The starting design is a nanobody directed at an RNA-binding S4 domain-containing protein from Alphaproteobacteria.

Target sequence: MRLDKWLWHARFFKTRSLATRYIEKSRCRIDGRVVDKAHATVAPGMVLTFALGPKVRVVRVVALGERRGPAPEARSLYEEIEPR

Starting nanobody: QVQLVESGGGLVQAGGSLRLACIASGRTSSLEAMAWFRQAPGKEREFVAAILLSYGVTYYGESVKGRFTISRDNAKNTVYLQMNRLKPEDTAVYFCAADRNFLANLHDESSYDFWGQGTQVTVSS

Computed backbone of the complex, before any changes:
Amino acid sequence: MRLDKWLWHARFFKTRSLATRYIEKSRCRIDGRVVDKAHATVAPGMVLTFALGPKVRVVRVVALGERRGPAPEARSLYEEIEPR
Amino acid sequence: QVQLVESGGGLVQAGGSLRLACIASGRTSSLEAMAWFRQAPGKEREFVAAILLSYGVTYYGESVKGRFTISRDNAKNTVYLQMNRLKPEDTAVYFCAADRNFLANLHDESSYDFWGQGTQVTVSS
Repeated sequence: MRLDKWLWHARFFKTRSLATRYIEKSRCRIDGRVVDKAHATVAPGMVLTFALGPKVRVVRVVALGERRGPAPEARSLYEEIEPR
Repeated sequence: QVQLVESGGGLVQAGGSLRLACIASGRTSSLEAMAWFRQAPGKEREFVAAILLSYGVTYYGESVKGRFTISRDNAKNTVYLQMNRLKPEDTAVYFCAADRNFLANLHDESSYDFWGQGTQVTVSS
């Protein structure tokens, strides 16, 4: 699945266009590699690192989702990794 | 600013194990990641493993995945590389590296600002 679509499915961005612009202007990492293309491939098991406002998000992809569903469904698409 | 000191290198027979350590000192609180790279004679430096210091997330080069484990002890500012099922192809100088640059490419040696002197690992047949 495209990175911009997945970020939108998971509700990290309100619109797909916002996700696209973020990826192209800011660095995201997929499995430790920096990506700046909105069409970069996301798959279950991959670890994403990105900044949302002042907070760094580190998430493991659990599922791709068939749609951009309500917030509980979106939360099931990933596992948050917290600092420790 | 940040100094890295590796230890634990040596000679080991194929199939054996070795544990490397890298101790960071200085202004370590700003480090995002630490990593191991290796360089065999006549070859370019190759990514081995990296760890996000705050999160504990690990990344591995394809040639070592499943055999090597990177780990951290943040209280000691130390990162370890446990190397199991060693092969002659693992023979190289192993370098510790550290990165302050947020969201840098962890597989790329140019992303790391600080480097140790290196420690020799030799795997005999």

Residues are numbered sequentially along each chain, without an antibody numbering scheme. All structures and binding effects described here are computer predictions, not laboratory measurements.

Two binder loops do most of the touching. In CDR2, Tyr55 rests against the target's Val58, Ile81, Glu82 and Pro83, while Ser54 makes a backbone hydrogen bond with target Arg84. CDR3 lies along the target's loop from Arg27 to Val34 and reaches the strand residues Thr49 and Val56. From CDR1, Glu32 forms a salt bridge with target Arg29. This design is the first baseline, and each round is compared with the best design up to that point.

## Round 1

L52R in CDR2 is expected to reduce affinity sharply. Binder Leu52 only grazes target Arg29, and the variant cannot be placed reliably on the target. Bringing a second positive charge near that arginine is a plausible cause. The baseline stays.

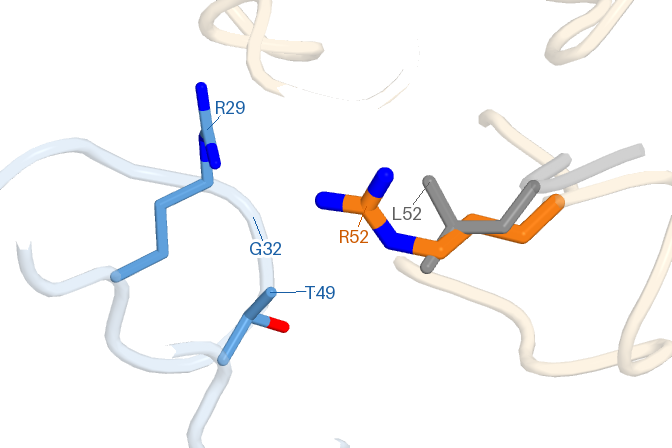
L52R beside target Arg29, Gly32 and Thr49, with the old side chain gray, the new one orange and target residues blue. Dashes in these pictures mark polar contacts in a single prediction; the text counts only contacts that most of the models share.

## Round 2

L52R, F102L, L103Q and L106E together are computed to be highly unfavorable, with no dependable binding geometry. Two CDR3 leucines become polar: Leu103, which lay against target Arg29 and Thr49, and Leu106, which covered Arg29 and Gly32. Since L52R is damaging alone, the other replacements cannot be judged here.

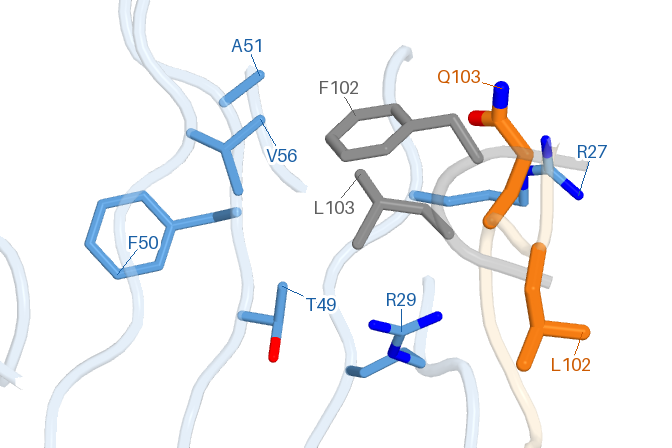
L103Q and F102L laid onto the baseline pose, near target Arg27, Arg29, Thr49 and Val56.

## Round 3

With S54T, Y55L, Y59F and N105H, the modelled interface deteriorates badly and the pose becomes uncertain. The binder loses the ring at 55 that spanned the target's Val58 and Ile81 to Pro83. That may matter, but its contacts with target Arg84, Asp31 and Val34 also involve replaced residues.

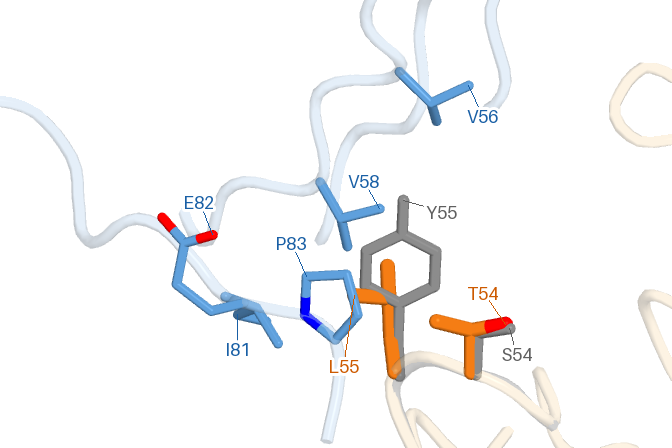
Y55L and S54T laid onto the baseline pose, near target Val58, Ile81, Glu82 and Pro83.

## Round 4

N101D in CDR3 is predicted to be very harmful. Binder Asn101 has no stable contact with the target and the variant has no trustworthy pose, so contacts do not explain the result. The starting design remains the baseline.

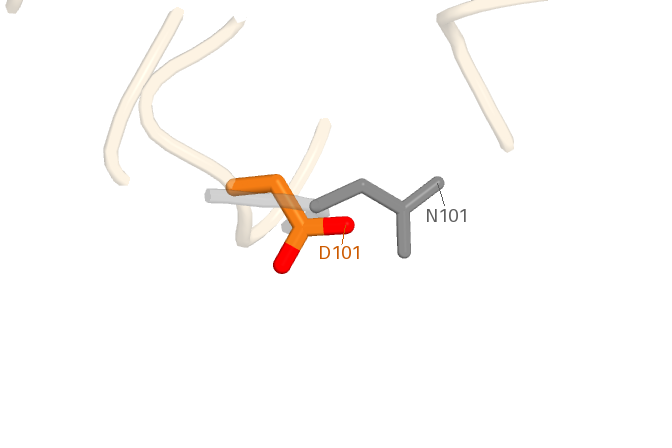
N101D laid onto the baseline pose, with no target residue close enough to draw.

## Round 5

Y55R with H107M is expected to reduce affinity greatly, leaving the binder's placement unresolved. Arginine puts a charge on the largely nonpolar patch around target Val58 and Ile81. Methionine cannot reproduce the hydrogen bonds from binder His107 to target Arg33 and the Asp31 backbone. Either could contribute.

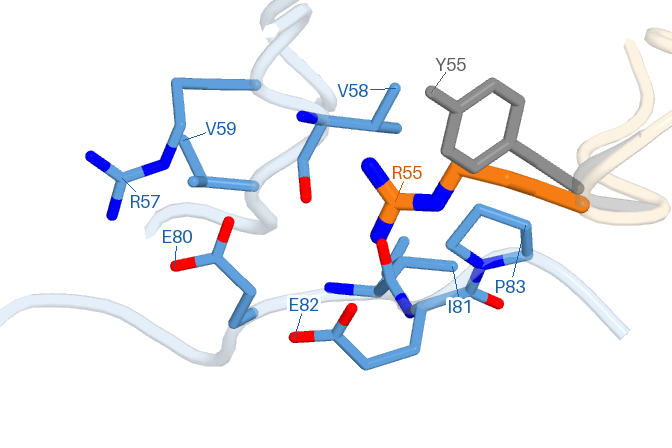
Y55R laid onto the baseline pose, near target Val58, Ile81, Glu82 and Pro83.

## Round 6

With S54K, Y55F, F102P and N105D, the modelled interface improves. Lys54 keeps the backbone bond to target Arg84, and Phe55 keeps all the tyrosine's contacts, suggesting that the hydroxyl is dispensable. Pro102 still touches target Val56 and adds a backbone hydrogen bond to Arg29.

Asp105 retains the contact with target Val34, bonds to its backbone and also meets Arg33, a suitable neighbor for a negative charge. No single replacement can take the credit, and all four enter the baseline.

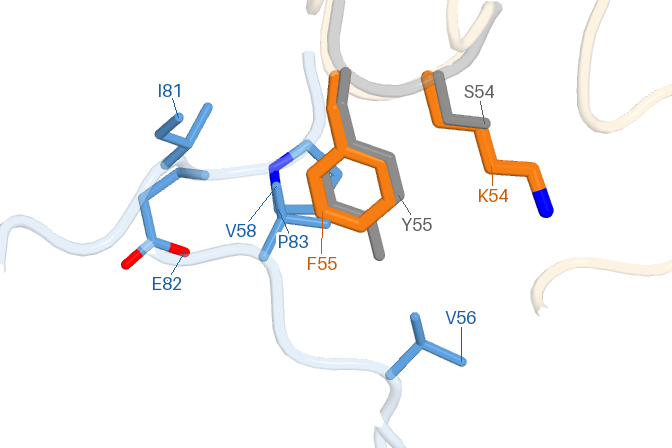
Y55F and S54K beside target Val56, Val58, Ile81, Glu82 and Pro83.

## Round 7

The combination F55L, Y59I, L103R and L106I is computed to be strongly unfavorable, and no reliable pose emerges. It removes two rings from CDR2 and reshapes the side chain covering target Arg29 and Gly32. Binder Leu103, now against target Arg27, Thr49 and Phe50, turns positive in an arginine-rich area. These effects cannot be separated.

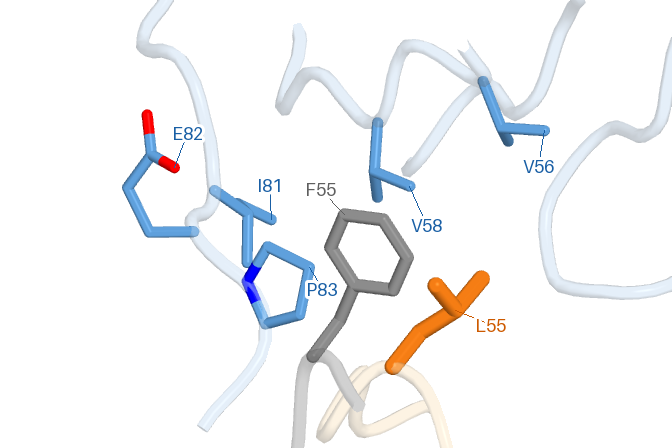
F55L beside target Val56, Val58, Ile81, Glu82 and Pro83.

## Round 8

V57L with H107Y is expected to enhance affinity. Leu57 touches target Ile81 as the valine did. Tyr107 gives up the histidine's hydrogen bonds but still lies against target Gly32 and Arg33, so covering this surface may matter more than bonding to it. Elsewhere, framework Arg72 gains a bond to the backbone of target Arg84, and binder Leu103 leaves target Arg27. Both replacements are carried forward.

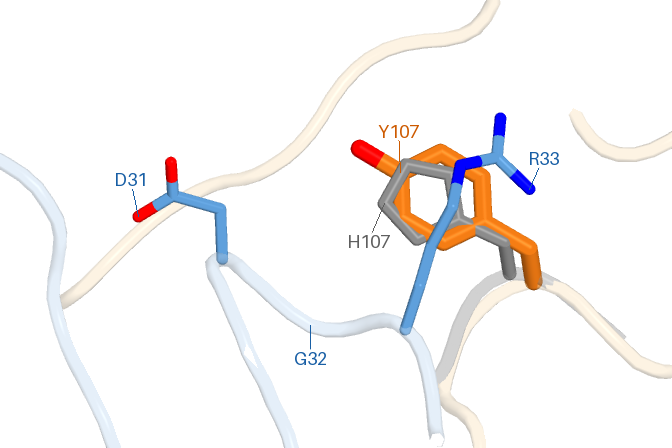
H107Y beside target Asp31, Gly32 and Arg33.

## Round 9

N101D, tried on the current baseline, is predicted to be harmless, though no real gain. Where Asn101 only brushed target Arg29, Asp101 forms a salt bridge with Arg27, which binder Leu103 also touches again. The replacement is not kept. Compare round 4: the same change can fare very differently depending on the residues around it.

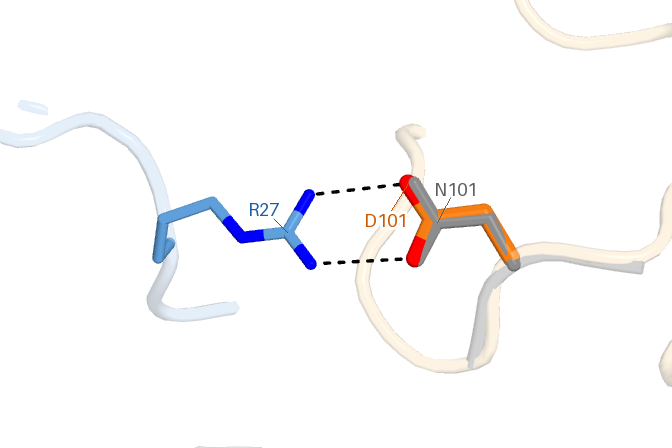
N101D beside target Arg27.

## Round 10

L106V is computed to be unfavorable. Valine preserves the backbone bond and contact with target Gly32 but no longer reaches Arg29, and binder Leu103 returning to target Arg27 does not compensate. This single replacement suggests that leucine's extra length is useful, so Leu106 stays.

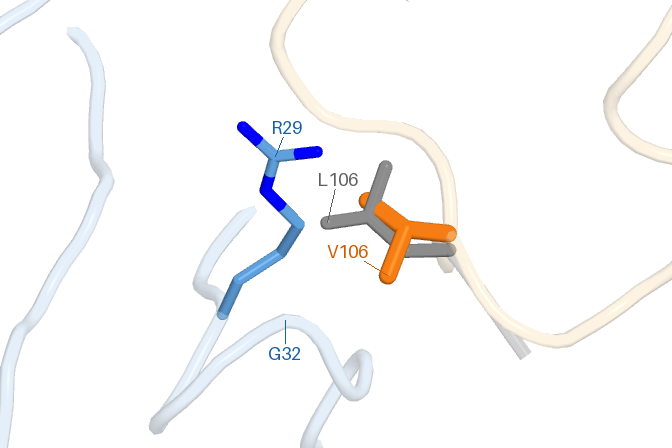
L106V beside target Arg29 and Gly32.

## Round 11

Under F55Y, L57V, P102H and D105N, the modelled interface deteriorates markedly. Tyr55 keeps the ring's contacts and Val57 adds target Val47. However, His102 loses proline's hold on target Arg29 and Val56, and Asn105 loses both target Arg33 and the bond to the Val34 backbone.

Binder Arg72 also loses its bond to target Arg84, and binder Leu103 leaves target Phe50. These losses probably outweigh the restored salt bridge from binder Glu32 to target Arg29.

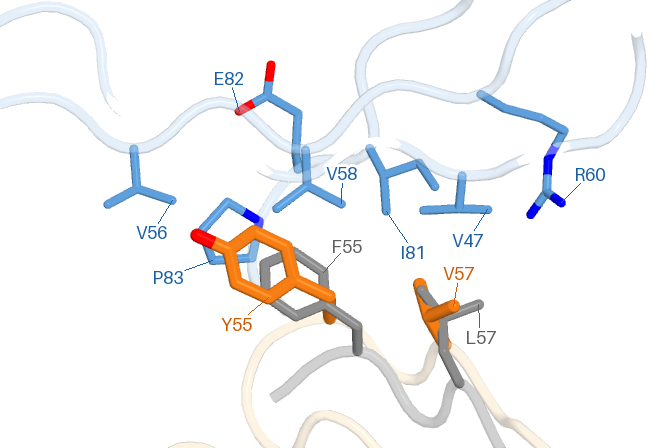
F55Y and L57V beside target Val47, Val58, Ile81, Glu82 and Pro83.

## Round 12

L52F, F55W, Y59I and L106A are predicted to be severely harmful as a set, and the pose is indeterminate. Larger rings at 52 and 55 may crowd the interface, while position 59 loses its ring beside target Asp31 and Gly32. Alanine at 106 is shorter still than the valine that failed to reach target Arg29.

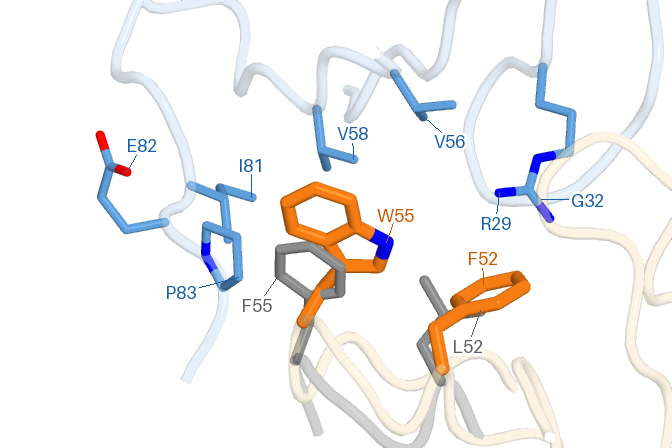
F55W and L52F beside target Arg29, Gly32, Val58, Ile81 and Pro83.

## Round 13

A steep drop in affinity is expected from L103V with L106A, which yields no credible pose. Both replacements shorten CDR3 leucines, one against target Thr49 and Phe50, the other against Arg29 and Gly32. Lost nonpolar contact is a likely cause, although the share of each is unknown.

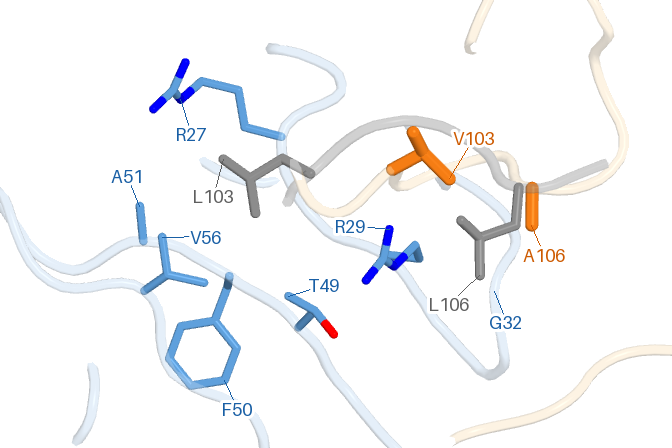
L103V and L106A laid onto the baseline pose, near target Arg29, Gly32, Thr49 and Phe50.

## Round 14

K54R with P102L is computed to be very unfavorable. Yet Arg54 keeps the backbone bond to target Arg84, and Leu102 keeps both the bond to target Arg29 and the contact with Val56. The contacts offer no explanation. Proline may help by stiffening CDR3, but this pair does not isolate that effect.

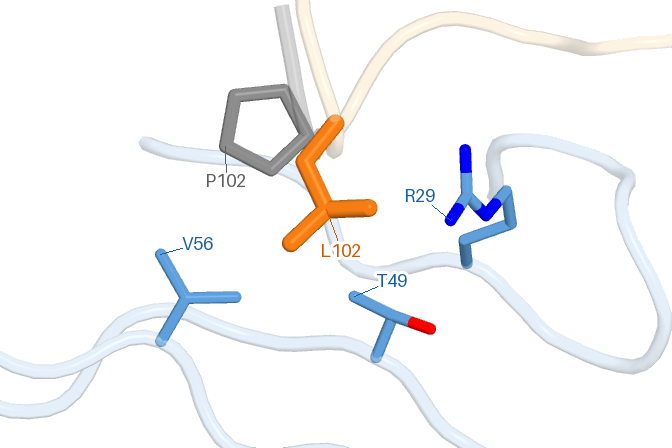
P102L beside target Arg29, Thr49 and Val56.

## Round 15

After P102D and Y107E, the modelled interface deteriorates so far that the binder has no clear placement. Carboxylates replace the proline against target Val56 and the tyrosine over Gly32 and Arg33. Nearby target arginines apparently do not make up for the missing rings. The baseline is still the design from round 8.

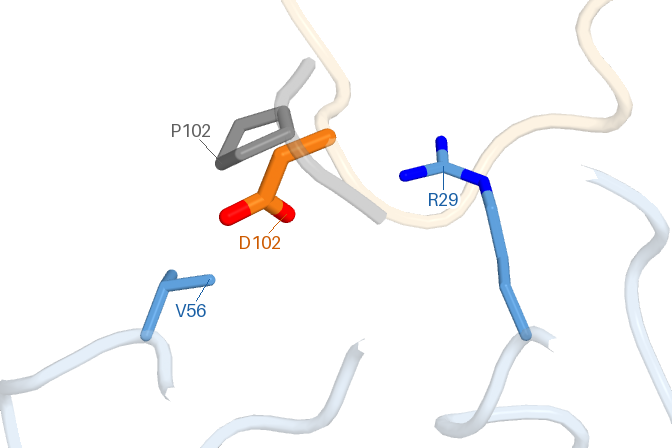
P102D laid onto the baseline pose, near target Arg29 and Val56.

## Round 16

D99G in CDR3 is predicted to be helpful and joins the baseline. Neither aspartate nor glycine makes a lasting target contact. Binder Leu103 regains target Arg27, but it also did so in rounds 9 and 10 without an overall gain. The benefit may be indirect, with glycine letting the loop settle more comfortably.

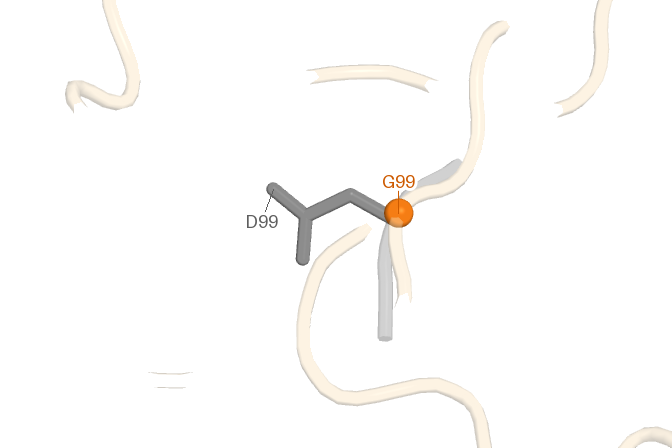
D99G, with no target residue close enough to draw.

## Round 17

F55L with Y107A is expected to reduce affinity substantially. Leu55 touches the same target residues as phenylalanine, though with a smaller side chain, and Ala107 keeps target Arg33 but loses Gly32. The binder's Arg72 bond to target Arg84 and its Leu103 contact with target Arg27 also disappear. A new salt bridge from binder Asp105 to target Arg33 is not enough, and the baseline stands.

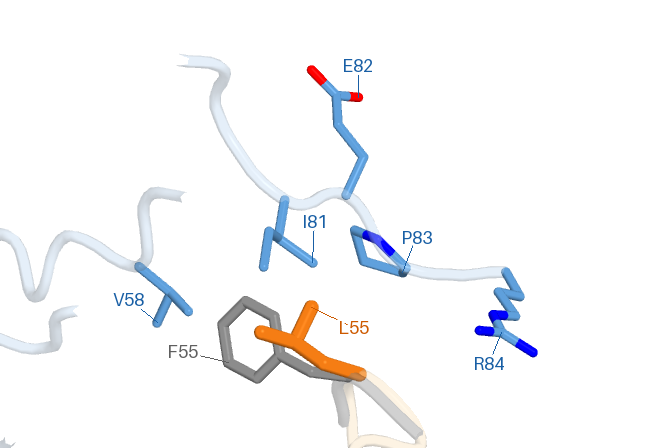
F55L beside target Val58, Ile81, Glu82, Pro83 and Arg84.

## The final design

The best design comes from round 16 and carries S54K, Y55F, V57L, D99G, F102P, N105D and H107Y. Its interface is modelled with confidence, and it is predicted to bind far better than the starting nanobody.

Final sequence: QVQLVESGGGLVQAGGSLRLACIASGRTSSLEAMAWFRQAPGKEREFVAAILLKFGLTYYGESVKGRFTISRDNAKNTVYLQMNRLKPEDTAVYFCAAGRNPLADLYDESSYDFWGQGTQVTVSS

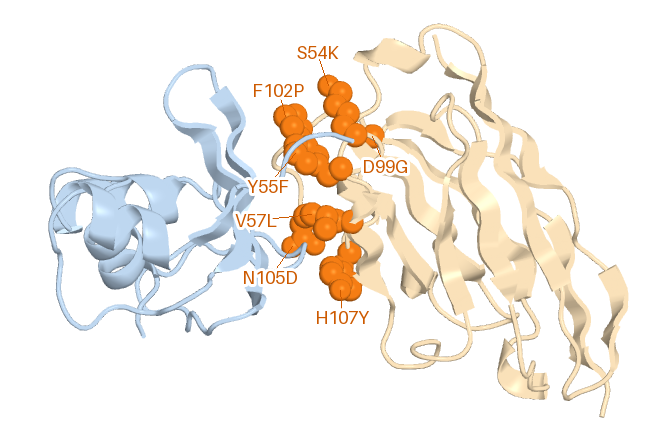
The final complex, with the target pale blue, the binder pale orange and side chains that differ from the start as orange spheres.

## What the target wants

The predictions favor a ring at binder position 55, phenylalanine in the best design, over the target's Val58 and Ile81 to Pro83, with Leu57 alongside. Binder Tyr59 covers target Asp31 and Gly32. The backbone of target Arg84 takes hydrogen bonds from the Lys54 backbone and from framework Arg72 and Lys76.

In CDR3, the predictions favor Pro102 against target Val56, Leu103 against Arg27, Thr49 and Phe50, and a full-length Leu106 across Arg29 and Gly32. Asp105 and Tyr107 suit the surface around target Arg33. The backbones of binder residues 102 and 104 bond to target Arg29, and that of 106 to Gly32. Away from the contacts, glycine is preferred to aspartate at binder position 99.

The predictions disfavor arginine at binder position 52 and a shorter side chain at 106. On weaker evidence from combined replacements, they also discourage shrinking or charging 55, 103 and 107, or replacing Pro102. Although the site is rich in arginine, an added salt bridge brings no computed gain in these rounds, so preserving close nonpolar contact and backbone hydrogen bonds appears the better guide.